User: A phenylalanine on a target helix lies amid the side chains of a 69-residue minibinder. The target is a DUF403 domain-containing protein from unclassified Elusimicrobiota.

Target: MRLYILKLKNKPLYSIARLTRAILLDLDRFLHPAKPGKKHAHYDFQHQAALARDHCTFDNPAYSRAVQQLENFSAHLERIRFDAHGRAAQGDEFIRYSFFLLHEALEIIYRNLVALRRRPPFPDIRVISGHARKNLQLARRQAAMDDADFIGNLKFDSIYVSLGKCFDCLEQYFDALSAIR

Starting binder: MSKKVKILMEKIESHNKEISEEIDSEYDLDNLEDFLERTFVNNNELSDEEREIVRKAIKKIIKKLRKKL

Folding the sequences together gives this model.
Amino acid sequence: MRLYILKLKNKPLYSIARLTRAILLDLDRFLHPAKPGKKHAHYDFQHQAALARDHCTFDNPAYSRAVQQLENFSAHLERIRFDAHGRAAQGDEFIRYSFFLLHEALEIIYRNLVALRRRPPFPDIRVISGHARKNLQLARRQAAMDDADFIGNLKFDSIYVSLGKCFDCLEQYFDALSAIR
Amino acid sequence: MSKKVKILMEKIESHNKEISEEIDSEYDLDNLEDFLERTFVNNNELSDEEREIVRKAIKKIIKKLRKKL
């Protein structure tokens, strides 16, 4: 409903909101794995990002920066999935907390986009990412403490690095959206 | 070479095959080098001389992997 109104009023921002929703669904799938018998809708993120770039070609360069950061974010999530394959990544509290923080921040941004709200200072994105980076720093230290499962610990360390990059993308995305206003 | 350094280098070498099999062309070798250093150099009590010996071994592994990729 609100997304439909945004599509009519601001097509580049509609495209950005759709990409943001796609990332939110990916984060949610990690936090809440599908119950038996439930299906997940297919979403071709790269196709939708290409459409978004077409909509942003002749507009404010902040639109293109926002799309680029969402593409980078999605690419880091794909690397996380690759590194997590065959491992109990969903049981790792550092990973779960990072996904939760990313999800909560993007949910607030998404709600403001579809409502076309003039944003008051969101509870500082950099405060959220700062807490997350300290948590990931601890996780990376712990991953390097024991070599009993060296390859497993290396893969988890890679996931922690990729999560840090997701928070970098979140900050740059927020900054790009702020410049659109 | 101290006994501690010899043990560390044997541990690193024991992982070499697994690392070669798990690392693909898209993997970040700088992150691997950093993880090896954190695991085997920074988390052990080593003299400056001992640290350099282990770092040299790590750099050789990274150099060999870079040629493969």

How do they meet?

Model: All structures and outcomes here are computed, with no binder made or measured. The target's Phe150 touches binder His15 and Ile19 on helix 1, and Phe35, Leu36 and Phe40 on helix 2. Binder Phe35 also lies against target Ala143, Ala144, Asn153, Leu154 and Asp157. Nearby, binder Asp34 and Arg38 form salt bridges with target Arg140 and Asp157, respectively.

User: Each step alters the best binder so far, the parent sequence. What comes of histidine 15 to asparagine with asparagine 42 to aspartate?

Model: The variant ranks lower. Binder Asn15 touches target Phe150 as histidine does, and position 42 has no steady contact either way. Binder Glu22 even gains a salt bridge to target Lys155, so the contacts don't explain the decline.

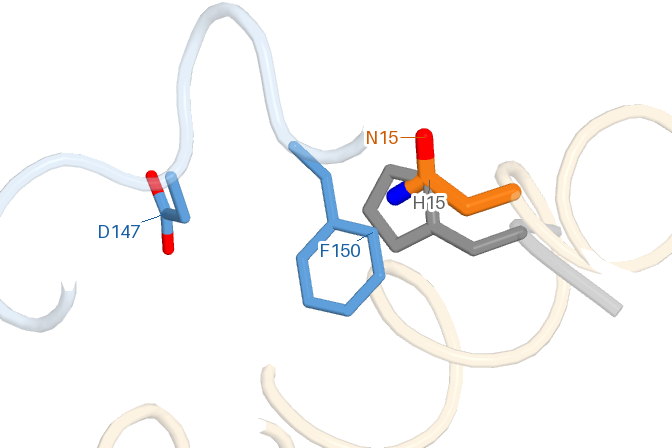
Histidine 15 to asparagine near target Asp147 and Phe150, with the old side chain gray, the new orange and target residues blue. The close-ups each come from a single predicted structure, whose polar contacts are dashed; the text counts only contacts that most of the models share.

User: What about glutamate 18 to tyrosine, phenylalanine 35 to leucine and threonine 39 to lysine?

Model: That comes out far behind in the prediction, with no reliable placement on the target. In the parent sequence, Glu18 rests against target Ile151, and Thr39 grazes target Ala144 and Phe150. Leucine may underfill the space around binder Phe35, but any of these substitutions could be responsible.

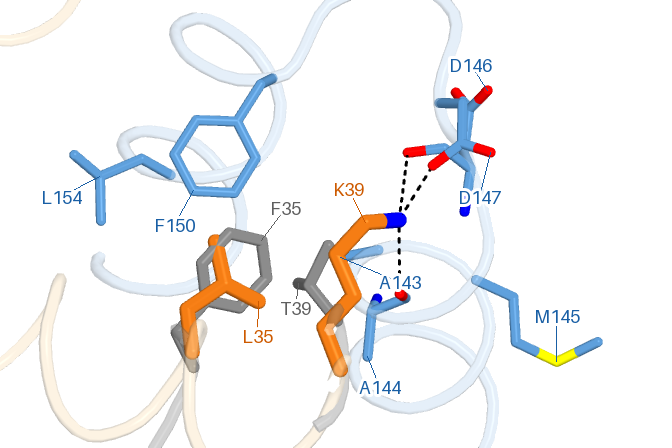
Phenylalanine 35 to leucine and threonine 39 to lysine, near target Ala144, Asp147 and Phe150.

User: And phenylalanine 35 to serine with phenylalanine 40 to methionine?

Model: It ranks far lower, and its binding position is uncertain. Both aromatic rings are removed from beside target Phe150, and small, polar serine probably leaves nonpolar surface uncovered.

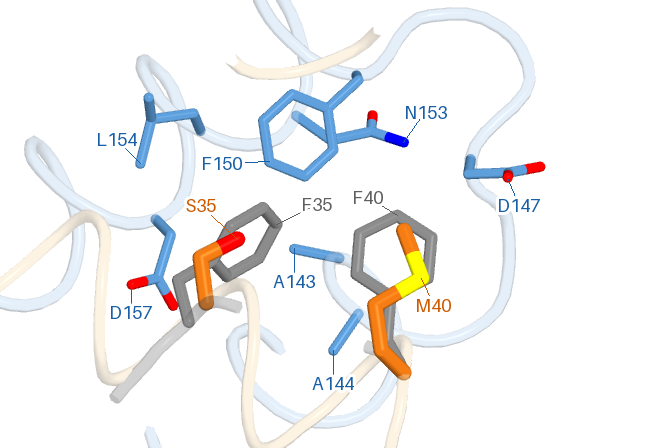
Phenylalanine 35 to serine and phenylalanine 40 to methionine, overlaid on the parent pose near target Phe150 and Leu154.

User: How about leucine 32 to methionine, phenylalanine 35 to asparagine and phenylalanine 40 to leucine?

Model: The set is computed to be strongly unfavorable, and no dependable complex emerges. Binder Leu32 only skims target Leu154 in the parent sequence, so losing the rings seems the likelier cause.

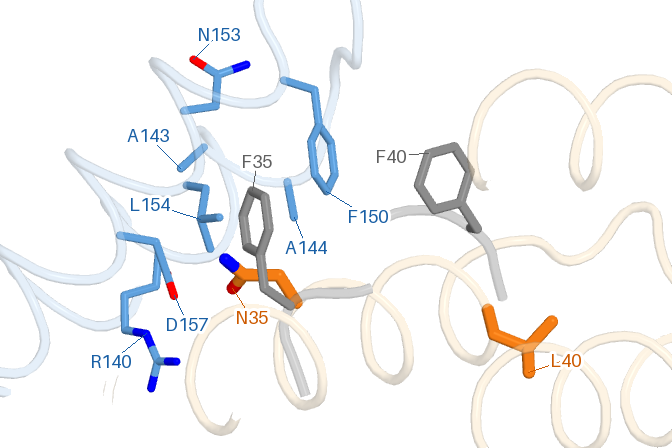
Phenylalanine 35 to asparagine and phenylalanine 40 to leucine, overlaid on the parent pose near target Ala144 and Phe150.

User: What happens with glutamate 22 to glutamine and phenylalanine 35 to lysine?

Model: By the score, this is far inferior, and its contacts cannot be trusted. The parent's Glu22 leans on target Ile151. Lysine at 35 could in principle pair with target Asp157, but burying its charge among nonpolar residues plausibly costs more.

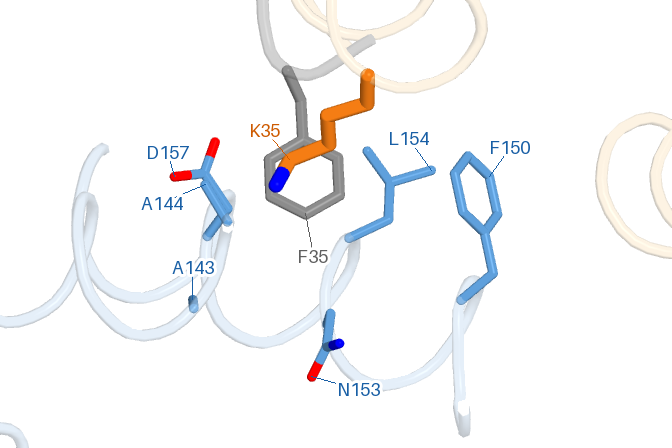
Phenylalanine 35 to lysine, near target Phe150, Leu154 and Asp157.

User: What of isoleucine 19 to leucine, phenylalanine 40 to tyrosine and alanine 57 to phenylalanine?

Model: This ranks far higher and becomes the parent sequence. Binder Leu19 keeps the contact with target Phe150 and also reaches Ile151 next to it. Binder Tyr40 retains a ring against target Phe150 while touching and hydrogen bonding to target Asp147, a natural partner for a hydroxyl. Position 57, on helix 3, has no steady contact before or after, and binder Glu22 gains a salt bridge to target Lys155. No substitution can be credited alone.

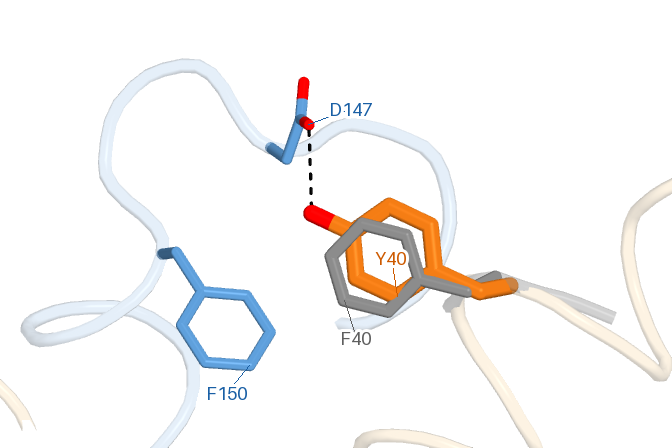
Phenylalanine 40 to tyrosine, beside target Asp147 and Phe150.

User: How does histidine 15 to asparagine fare with asparagine 31 to leucine?

Model: The pair comes out ahead in the prediction, and both are carried forward. On binder helix 2, Asn31 only brushes target Leu154 and Ser158, whereas Leu31 settles against target Val161. Position 15 still touches target Phe150. The new hydrophobic contact may explain the gain, though it isn't isolated.

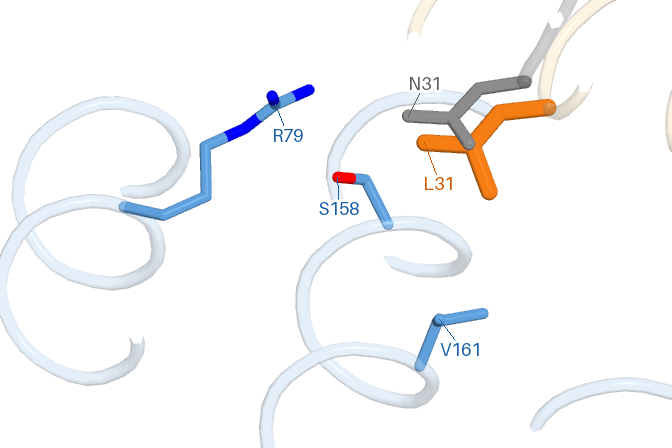
Asparagine 31 to leucine, near target Arg79, Ser158 and Val161.

User: And glutamate 26 to aspartate with leucine 36 to phenylalanine?

Model: That step ranks far lower, leaving the binder without a clear placement. Binder Glu26 has no steady contact, while Leu36 sits against target Phe150, where a bulkier ring may not fit.

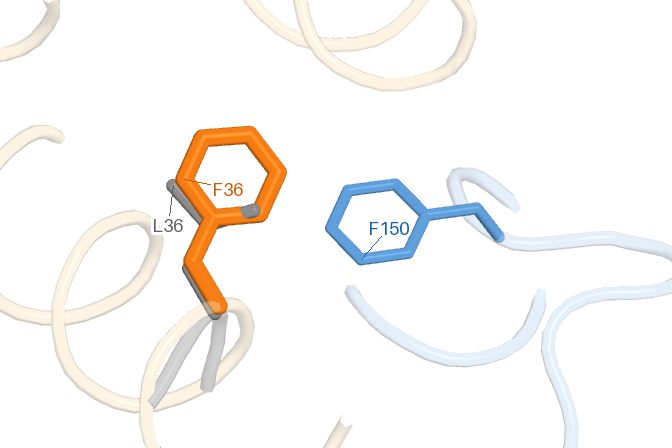
Leucine 36 to phenylalanine, overlaid on the parent pose beside target Phe150.

User: What about phenylalanine 35 to isoleucine and tyrosine 40 to leucine?

Model: They are computed to be highly unfavorable, with no trustworthy arrangement. Leucine cannot make tyrosine's hydrogen bond to target Asp147, and branched isoleucine, though hydrophobic, probably cannot match a flat ring's reach.

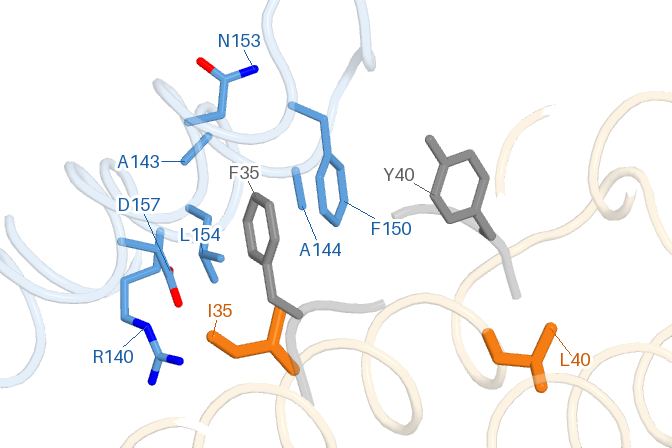
Phenylalanine 35 to isoleucine and tyrosine 40 to leucine, overlaid on the parent pose near target Ala143 and Phe150.

User: Suppose the step is leucine 19 to isoleucine, leucine 31 to serine and phenylalanine 35 to tryptophan?

Model: It comes out far behind, and the predicted docking is unreliable. Tryptophan may be too large, but the binder also gives up the leucines touching target Ile151 and Val161.

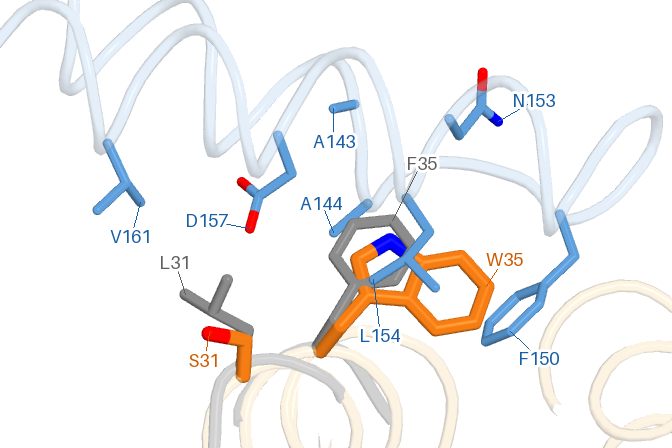
Phenylalanine 35 to tryptophan and leucine 31 to serine, overlaid on the parent pose near target Phe150 and Val161.

User: What do isoleucine 23 to leucine and leucine 32 to alanine do?

Model: The variant ranks about level, so the parent sequence stays. Binder Leu32 by now contacts target Phe150, whereas Ala32 merely grazes target Leu154. In the binder's loop, Leu23 picks up a similarly faint touch, while binder Leu19 loses target Phe150. Those lost contacts appear to cost little overall.

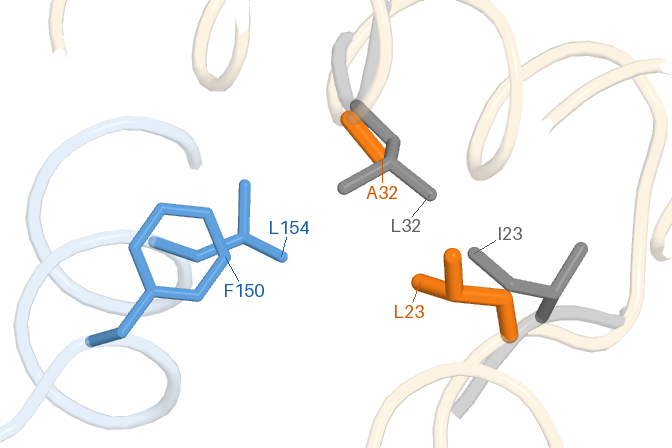
Leucine 32 to alanine and isoleucine 23 to leucine, near target Phe150 and Leu154.

User: And phenylalanine 35 to glycine with arginine 38 to tyrosine?

Model: This is far inferior by the score and yields no credible complex. Glycine removes the side chain and tends to weaken helices. Tyrosine forfeits binder Arg38's salt bridge to target Asp157, and perhaps its hydrogen bond to the backbone of target Arg140. Either could account for the drop.

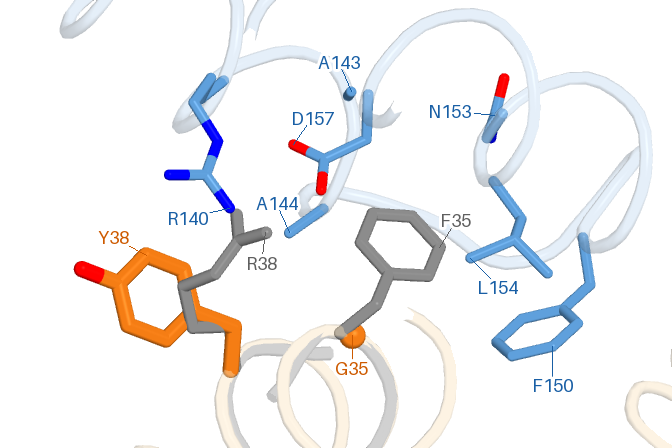
Phenylalanine 35 to glycine and arginine 38 to tyrosine, overlaid on the parent pose near target Arg140, Phe150 and Asp157.

User: How about asparagine 15 to glutamate and leucine 32 to phenylalanine?

Model: Together they rank far lower, with the binding geometry unresolved. Both parent residues border target Phe150, where added charge or bulk may be poorly accommodated.

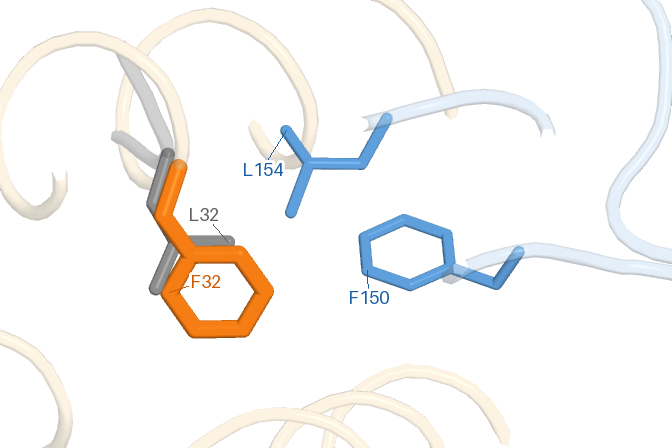
Leucine 32 to phenylalanine, overlaid on the parent pose near target Phe150 and Leu154.

User: What follows from glutamate 22 to aspartate, leucine 31 to phenylalanine and leucine 32 to methionine?

Model: The prediction puts this far behind and cannot place it reliably. Shorter aspartate might miss the salt bridge to target Lys155, while the leucines' replacements might crowd target Val161 and Phe150.

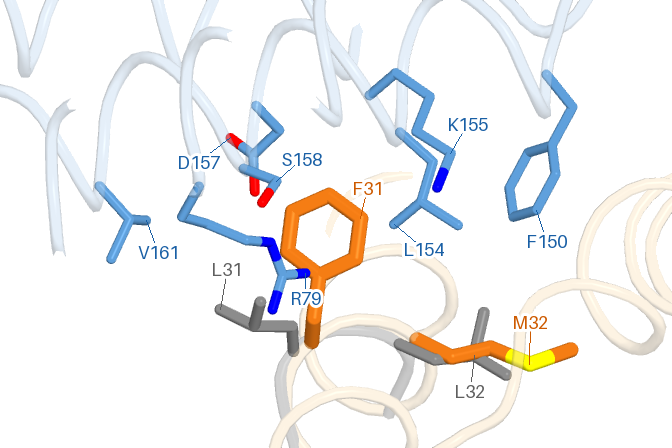
Leucine 31 to phenylalanine and leucine 32 to methionine, overlaid on the parent pose near target Phe150, Leu154 and Val161.

User: And glutamate 21 to lysine with leucine 32 to alanine?

Model: This is computed to be favorable and becomes the parent sequence. Binder Ala32 again trades contact with target Phe150 for a light touch on target Leu154, and binder Glu22 now lies against its salt-bridge partner, target Lys155. Position 21, on helix 1, has no steady contact either way. Since the earlier alanine variant ranks level, lysine may help indirectly, perhaps by easing repulsion among the helix's glutamates.

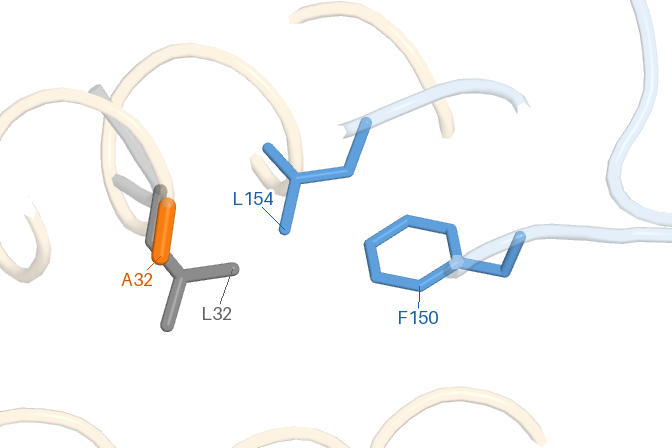
Leucine 32 to alanine, near target Phe150 and Leu154.

User: What about glutamate 10 to lysine and tyrosine 40 to phenylalanine?

Model: The result is roughly equal by the score, and neither is kept. Position 10 makes no steady contact. Binder Phe40 loses the hydrogen bond but still touches target Asp147 and Phe150. Binder Thr39 gains contact with that aspartate, and binder Leu19 loses target Phe150. The hydroxyl thus seems dispensable here.

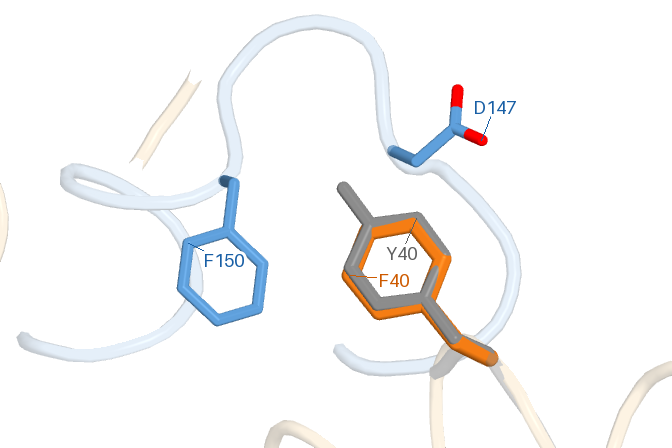
Tyrosine 40 to phenylalanine, beside target Asp147 and Phe150.

User: How do alanine 32 to methionine and aspartate 34 to glutamine fare?

Model: They rank far lower. Binder Met32 makes fuller contact with target Leu154, but neutral Gln34 only brushes target Arg140, losing the salt bridge. Binder Glu22 also sits less snugly against target Lys155. The lost charge pair may be responsible, though bulk at 32 could contribute.

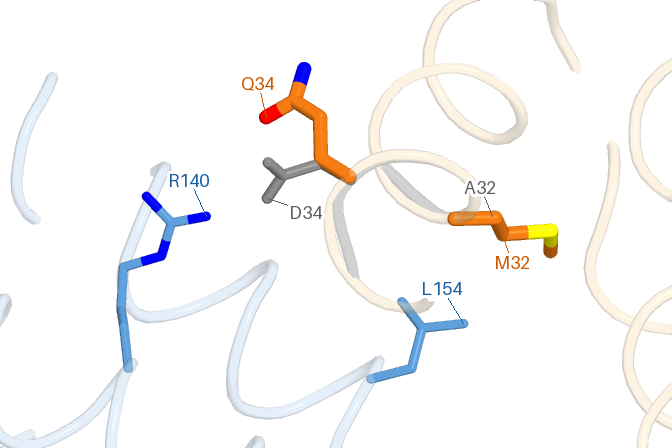
Aspartate 34 to glutamine and alanine 32 to methionine, near target Arg140 and Leu154.

User: Which design is best overall?

Model: The one carrying Asn15, Leu19, Lys21, Leu31, Ala32, Tyr40 and Phe57. It ranks far higher than the start, and its interface is predicted with confidence.

Its sequence: MSKKVKILMEKIESNNKELSKEIDSEYDLDLAEDFLERTYVNNNELSDEEREIVRKFIKKIIKKLRKKL

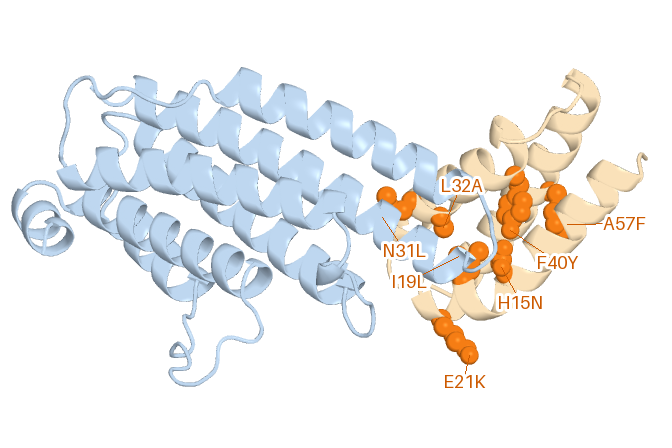
The whole final complex, with the target pale blue, the binder pale orange and side chains that differ from the start as orange spheres.

User: What does this target want from a binder?

Model: The predictions favor a close, largely nonpolar fit around target Phe150. On the binder, that means phenylalanine at 35, tyrosine or phenylalanine at 40, and leucines at 19 and 36, with another at 31 reaching target Val161. Around this core, the favored design has complementary charges: binder Lys11, Glu22, Asp28, Asp34 and Arg38 pair with target Asp147, Lys155, Arg79, Arg140 and Asp157, respectively.

Because the substitutions come in groups, individual effects remain inferences. Still, the predictions argue most consistently against replacing binder Phe35, since every variant lacking it ranks far lower. They also disfavor designs with phenylalanine at 31 or 36, with methionine or phenylalanine instead of alanine or leucine at 32, or without the charges at 34 and 38.